Q: The target is a DUF4488 domain-containing protein from Flavobacteriaceae, and the binder is an 89-residue minibinder.

Target: MIYTKFSTHFRIYSYIVIILFSVNSGFSQRVRQEKMEKLSYLVGEWIGTSTIYKNDSITKQVPVFENVSFKLDKNIITLDVYSELIQLHTIIYYDEKDEKYYYNPFSKNGAGKYPGEYKGGKFIVWFNENRRLIFSLTPEGYFQEYGEKLENGIWHKYFEDVLKKTP

Starting binder: GSERERNREYLAAFMRRQALRAIDVYRELGRRLAAGDGDPAELRRRMANLRKQVLVILDLFDLTDAERYADERADLARRFAEVEAEVAR

Computed backbone of the complex, before any changes:
Amino acid sequence: MIYTKFSTHFRIYSYIVIILFSVNSGFSQRVRQEKMEKLSYLVGEWIGTSTIYKNDSITKQVPVFENVSFKLDKNIITLDVYSELIQLHTIIYYDEKDEKYYYNPFSKNGAGKYPGEYKGGKFIVWFNENRRLIFSLTPEGYFQEYGEKLENGIWHKYFEDVLKKTP
Amino acid sequence: GSERERNREYLAAFMRRQALRAIDVYRELGRRLAAGDGDPAELRRRMANLRKQVLVILDLFDLTDAERYADERADLARRFAEVEAEVAR
Repeated sequence: MIYTKFSTHFRIYSYIVIILFSVNSGFSQRVRQEKMEKLSYLVGEWIGTSTIYKNDSITKQVPVFENVSFKLDKNIITLDVYSELIQLHTIIYYDEKDEKYYYNPFSKNGAGKYPGEYKGGKFIVWFNENRRLIFSLTPEGYFQEYGEKLENGIWHKYFEDVLKKTP
Repeated sequence: GSERERNREYLAAFMRRQALRAIDVYRELGRRLAAGDGDPAELRRRMANLRKQVLVILDLFDLTDAERYADERADLARRFAEVEAEVAR
């Protein structure tokens, strides 16, 4: 009786732990999916022009392709960028513990991990206090991505991509 | 450098595939429009968007290297003009 009673309590406790783990995992996945859904407007295949600035003047324009896809049941976004100047594979995800998005670019030269935030219809990535990326749609519905650097209290673009969705 | 040239050739090949895909979809939507298969306003809107995408890609060939890709650009423009004529009938 006593042995069976302790064994029964242990089995019930084990079932409770499994159920709580399963519920917690499901809740965390839903939080990630909901936060990643905020970025769904970026999803698609996009092609257009990347404009490079130096001292607020255009120095170069090149074609660029970007492929933005949900992966792992909308838990992450993969963002692939390809031009003659740059090739990146980026993972974007939401960390429910940190309550932050992260932007993790990978290239042949290394990898990074940078905090991001969704704010006012824009996704903003902070490389540091003086450099950021901004992703949005233009009023025409074009994919816009631009990089800014802060110099003497003023934000200056150092590149801008304006892309149209492919079929 | 030779790396930049390889990247341009890869991107040009990709741009060609996207243009051809857009032309094919434009033709299919045009056939559906002619057959009364679907919402005509929606089909026309999608076709207008595909036309814009083809024209953008033709401009991107010029941006990449207008002299190098002149024949490829002209071939794609001709293919699209032929499809536009087919759909207009």

What does the site look like?

A: It is mostly strand surface, including target Glu45, Ile47, Pro63, Phe65, Tyr82 and Lys164, with loops supplying Glu84, Lys108 and Pro167. Two binder helices lie against it. Every structure and binding outcome here is computed from a modelled interface, not measured. Each mutant is compared with the template, the best design so far.

Q: What does Leu11→Phe do in the binder's first helix?

A: The mutant is predicted to bind more weakly, so Leu11 stays. Leucine rests against target Pro63, whereas phenylalanine cannot be placed reliably. The ring may be too bulky, but there are no dependable contacts to confirm that.

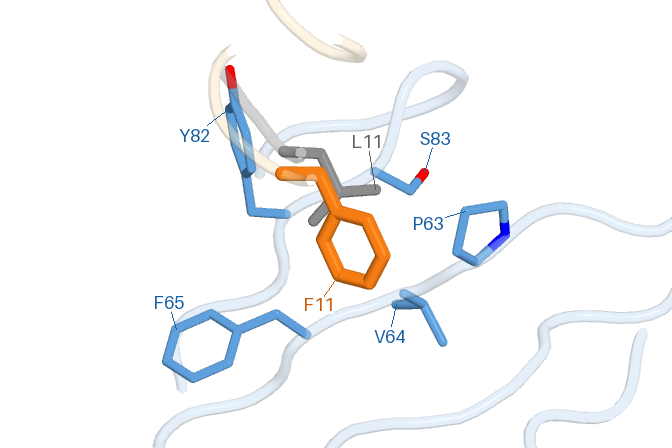
Leu11→Phe is shown with the old side chain in gray, the new one in orange, and target Pro63, Val64, Phe65, Tyr82 and Ser83 in blue. In every panel, a dashed line is a polar contact in that particular model; the text follows the consensus of the predictions, so the two can differ.

Q: And Lys52→Glu, in the second helix?

A: Predicted binding is tighter, and this becomes the template. Lys52 has no stable partner, while glutamate forms a salt bridge with target Lys164 and a hydrogen bond to target Tyr142. Offering that target lysine an opposite charge probably outweighs its lost contact with binder Val56.

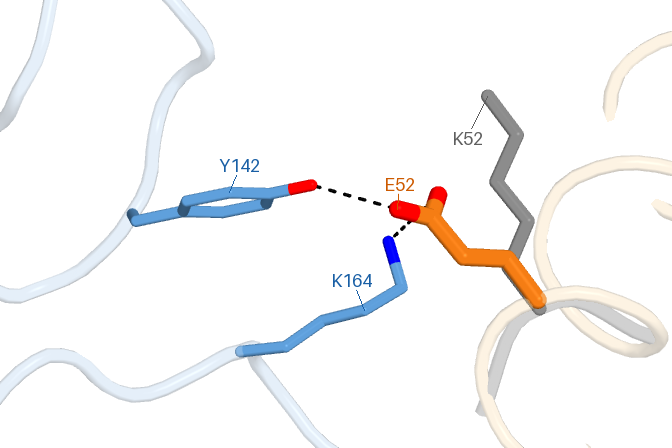
Lys52→Glu is shown with target Tyr142 and Lys164.

Q: How does Met15→Leu fare?

A: It is predicted to bind more weakly and is dropped. Methionine reaches from the first helix to target Ile47, which the shorter, branched leucine only grazes, so reach may matter here. Binder Glu52 also loses its hydrogen bond to target Tyr142.

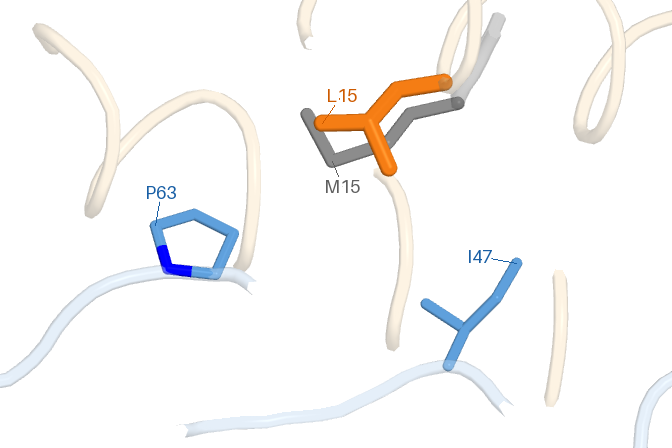
Met15→Leu appears with target Ile47 and Pro63.

Q: What about Arg4→Tyr, early in the first helix?

A: Weaker binding is predicted, so Arg4 remains. Both side chains lie against target Glu84, and tyrosine removes a positive charge close to target Lys60. That relief might seem useful, but arginine's attraction to the acidic Glu84 may be worth more.

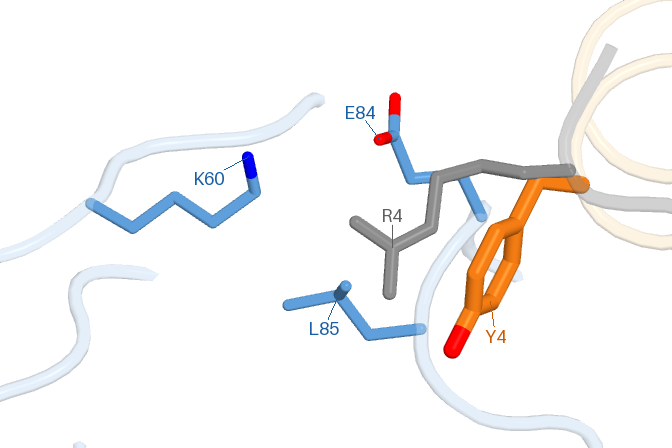
Arg4→Tyr is drawn with target Lys60, Glu84 and Leu85.

Q: What happens with Phe14→Ile?

A: This mutant is predicted to bind far more tightly and takes over as the template. Phenylalanine touches target Ile47 and Phe65; isoleucine keeps Phe65 and trades Ile47 for Tyr82. Along the same helix, binder Asn7 moves its hydrogen bond from target Tyr82 to Gln87, and binder Gln18 gains one to target Glu45. Binder Glu52 loses its bond to target Tyr142. The compact side chain may fit the two aromatic rings better, letting its neighbours settle differently.

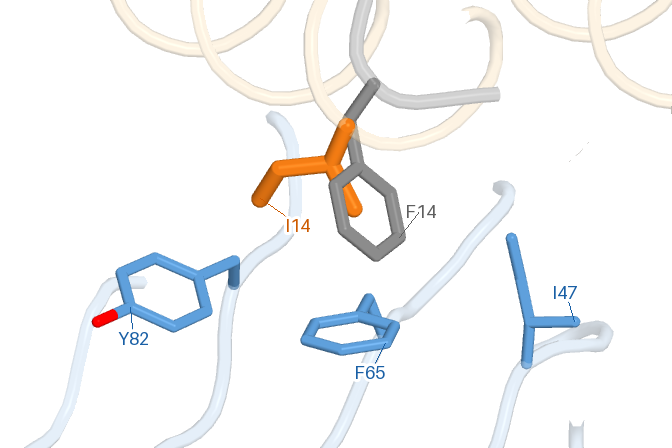
Phe14→Ile is shown with target Ile47, Phe65 and Tyr82.

Q: And the pair Ile14→Met/Asn49→Glu?

A: The double mutant is predicted to bind more weakly, and neither swap is kept. Met14 holds target Phe65 but not Tyr82, and Glu49 gives up the hydrogen bond that asparagine makes to target Lys164. Binder Gln18 also loses its bonds to target Glu45 and Thr166. Either swap, or both, could be responsible.

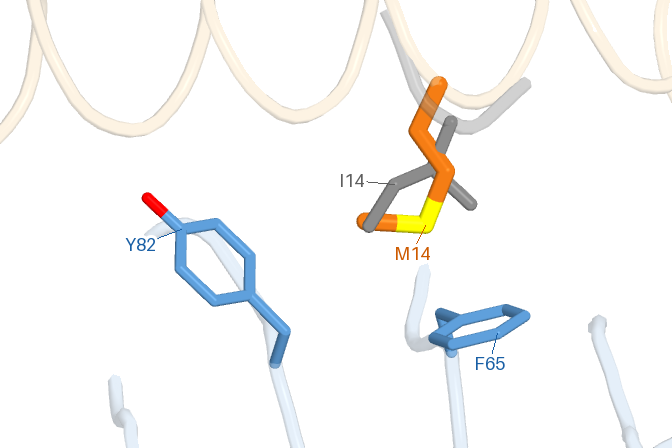
Ile14→Met appears with target Phe65 and Tyr82.

Q: What does Ile14→Leu do?

A: It weakens predicted binding, so Ile14 stays. Leucine has the same volume but branches farther from the backbone, and it meets target Phe65 without Tyr82. Binder Asn7 loses target Gln87, and new second-helix contacts apparently fail to compensate. Shape seems to count as well as size.

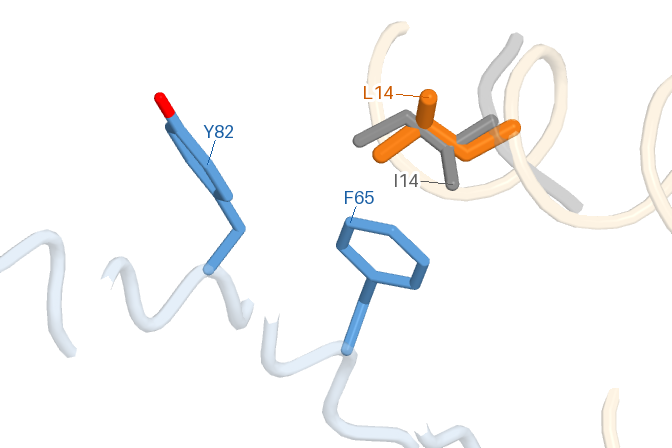
Ile14→Leu is drawn with target Phe65 and Tyr82.

Q: How about Glu3→Asp?

A: Predicted binding is essentially unchanged, and the template keeps Glu3. Either acid forms a salt bridge with target Lys108, which suggests that this end of the first helix tolerates a shorter side chain.

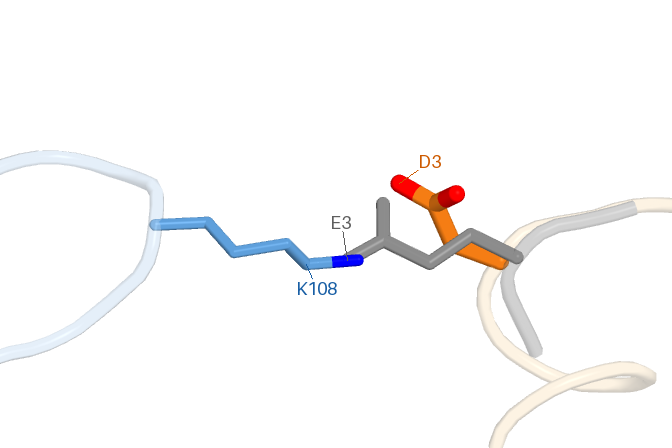
Glu3→Asp is shown with target Lys108.

Q: What comes of Thr64→Leu, in the second helix?

A: The mutant is predicted to bind more tightly and is carried forward. Threonine only brushes target Pro63 and Glu84, while leucine sits against both. Its longer hydrocarbon chain plausibly fills the space beside the proline ring and the glutamate's carbon atoms.

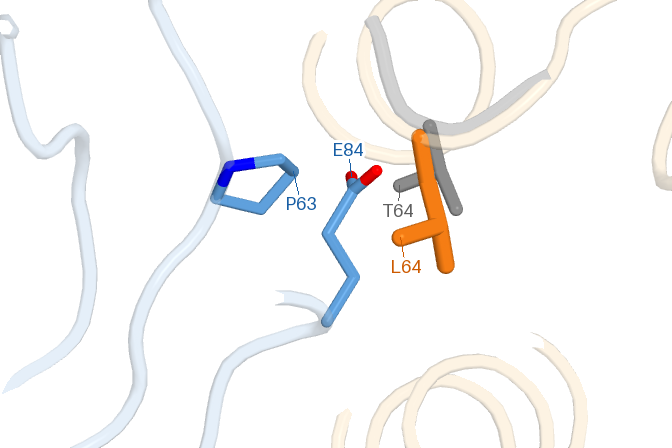
Thr64→Leu appears with target Pro63 and Glu84.

Q: And Gln18→Lys/Glu52→Asp together?

A: Tighter binding is predicted, and both swaps enter the template. Lys18 turns glutamine's hydrogen bond with target Glu45 into a salt bridge, stays against target Phe65, and hydrogen-bonds to the backbone of target Pro167. The shorter Asp52 loses the salt bridge to target Lys164. Elsewhere, binder Gln53 gains a bond to the backbone of target Lys165, and binder Leu50 leaves Pro167. The contacts point toward the new lysine, but neither swap is assessed alone.

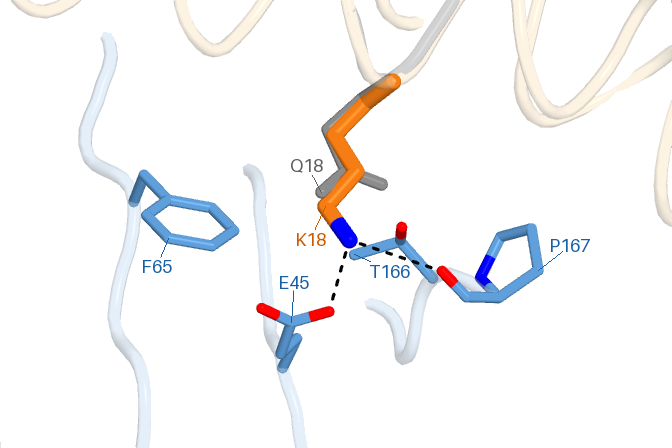
Gln18→Lys is drawn with target Glu45, Phe65, Thr166 and Pro167.

Q: What is the effect of Leu64→Pro?

A: This one is predicted to bind more weakly, so Leu64 remains. Proline keeps the contact with target Glu84, but both it and binder Leu63 lose target Pro63. Lacking a backbone amide hydrogen, proline may also distort the helix.

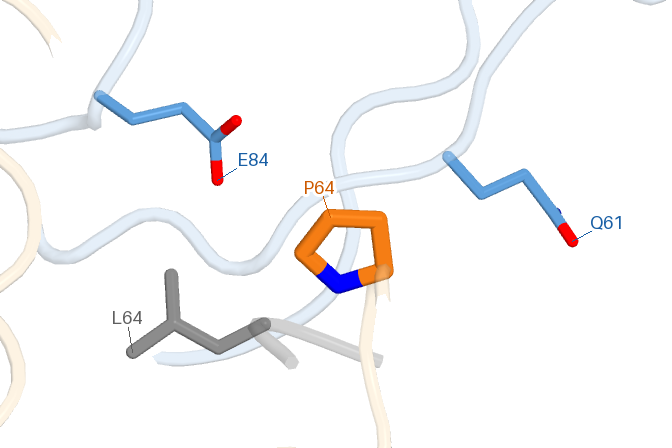
Leu64→Pro is shown with target Gln61 and Glu84, with the old binder laid onto the new pose.

Q: How does Glu3→Gln/Leu11→Ala turn out?

A: Predicted binding is weaker, and both swaps are left behind. Neutral Gln3 cannot keep the salt bridge to target Lys108, and Ala11 touches target Phe65 instead of Pro63. Binder Met15 picks up both of those residues, but binder Lys18 loses its contacts with target Phe65 and Pro167. The costs of lost charge and lost bulk cannot be separated here.

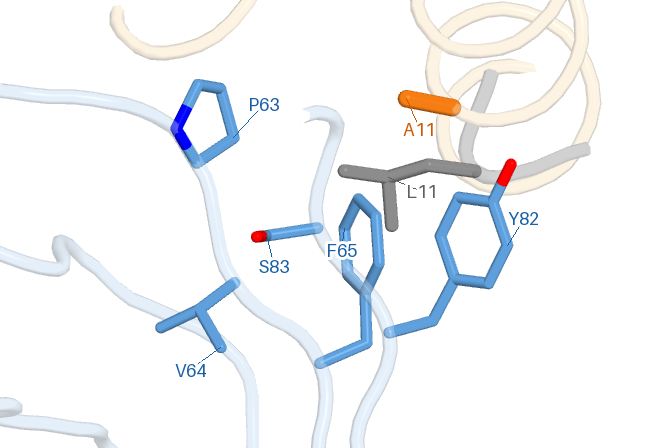
Leu11→Ala appears with target Pro63, Val64, Phe65, Tyr82 and Ser83.

Q: What about Ile14→Val?

A: The mutant is predicted to bind more weakly, leaving Ile14 in place. Valine branches like isoleucine but is one carbon smaller, and it touches target Phe65 alone. That missing carbon probably supplies the reach to target Tyr82.

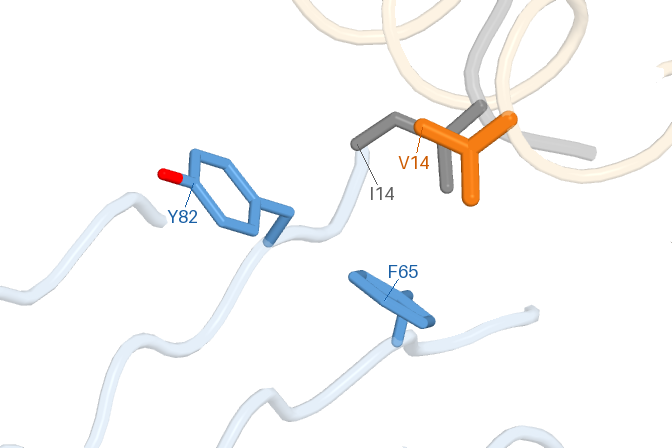
Ile14→Val is drawn with target Phe65 and Tyr82.

Q: And Leu64→Val?

A: Weaker binding is again predicted, so the template stands. Valine retains target Pro63 but loses Glu84. Of the four side chains seen here, only leucine lies firmly against both, which may explain its advantage.

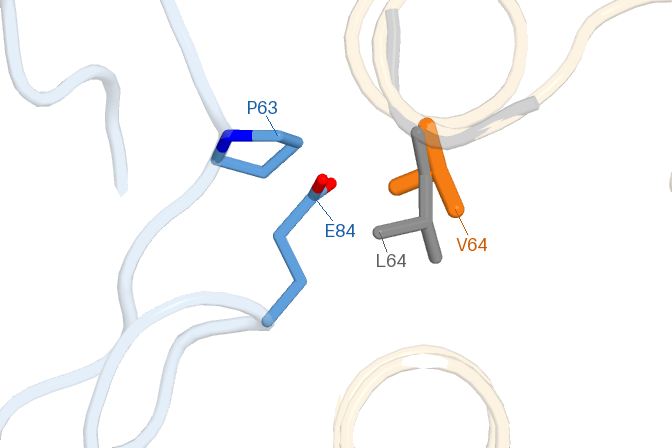
Leu64→Val is shown with target Pro63 and Glu84.

Q: What does Ala34→Asp do?

A: It leaves predicted binding about the same and is not kept. This position lies far along the first helix, where neither side chain makes lasting contact with the target.

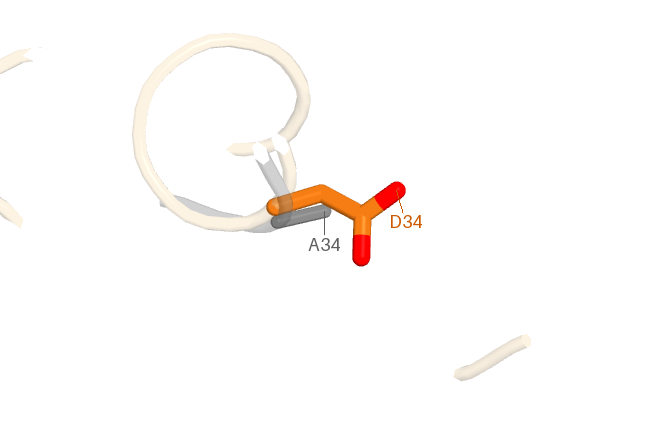
Ala34→Asp is shown with no target residue near enough to draw.

Q: How does Tyr10→Ala fare?

A: It is predicted to bind about as tightly as the template, which keeps Tyr10. Tyrosine leans on target Tyr82, while alanine merely skims target Gln87. The ring contact seems dispensable, though the contacts do not show why.

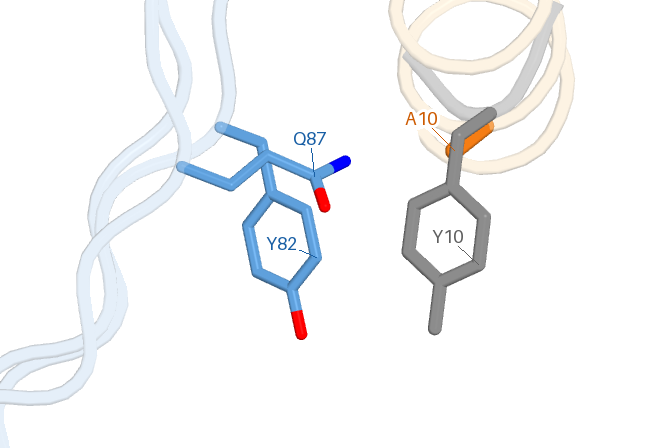
Tyr10→Ala appears with target Tyr82 and Gln87.

Q: What happens with Gln53→Val, in the second helix?

A: The mutant is predicted to bind more tightly and becomes the template. Glutamine hydrogen-bonds to the backbone of target Lys165 and touches Pro167; valine instead rests against target Lys164. Binder Arg21 and Ala22 now meet Pro167, and binder Met15 meets target Ile47. A smaller, nonpolar side chain may let the helices sit more snugly around the target's tail.

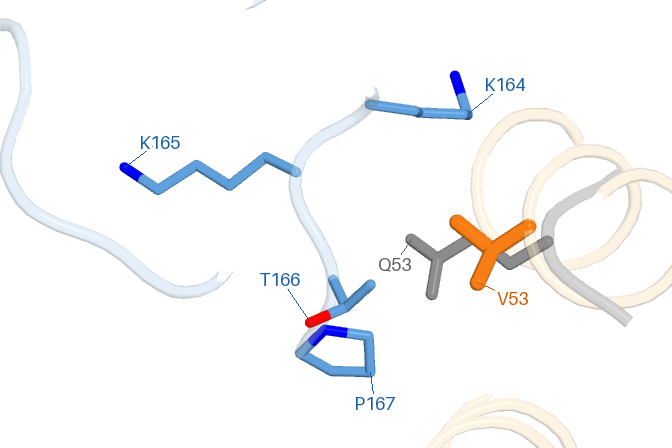
Gln53→Val is drawn with target Lys164, Lys165, Thr166 and Pro167.

Q: Which design ranks highest overall?

A: It carries Phe14→Ile/Gln18→Lys/Lys52→Asp/Gln53→Val/Thr64→Leu and is predicted to bind far more tightly than the starting binder.

Its sequence is: GSERERNREYLAAIMRRKALRAIDVYRELGRRLAAGDGDPAELRRRMANLRDVVLVILDLFDLLDAERYADERADLARRFAEVEAEVAR

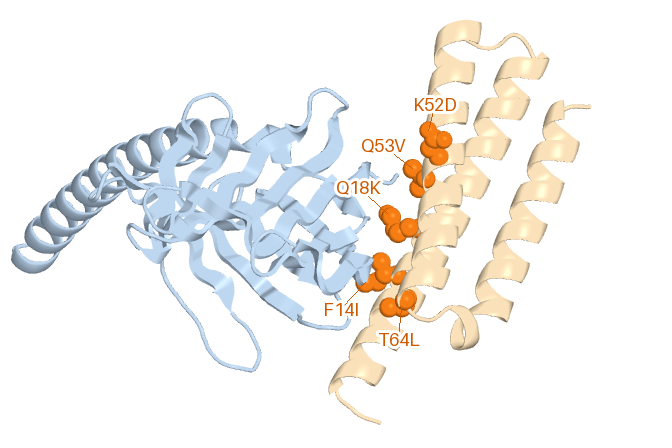
The whole complex is shown with the target in pale blue, the binder in pale orange, and side chains that differ from the start as orange spheres.

Q: What does this target want from a binder?

A: The predictions favor closely fitted nonpolar side chains: Ile14 against target Phe65 and Tyr82, Leu64 against target Pro63 and Glu84, Leu11 on target Pro63, Met15 on target Ile47, and Val53 beside target Lys164. Around these they favor complementary charges, with an acid at binder position 3 for target Lys108, Arg4 for target Glu84, and probably Lys18 for target Glu45. At binder position 52, glutamate ranks above lysine, while aspartate's own contribution is unknown.

They disfavor phenylalanine at binder position 11, tyrosine at 4, leucine at 15, and threonine, valine or proline at 64. Position 14 appears especially sensitive to shape, since even leucine and valine are predicted to bind more weakly than isoleucine.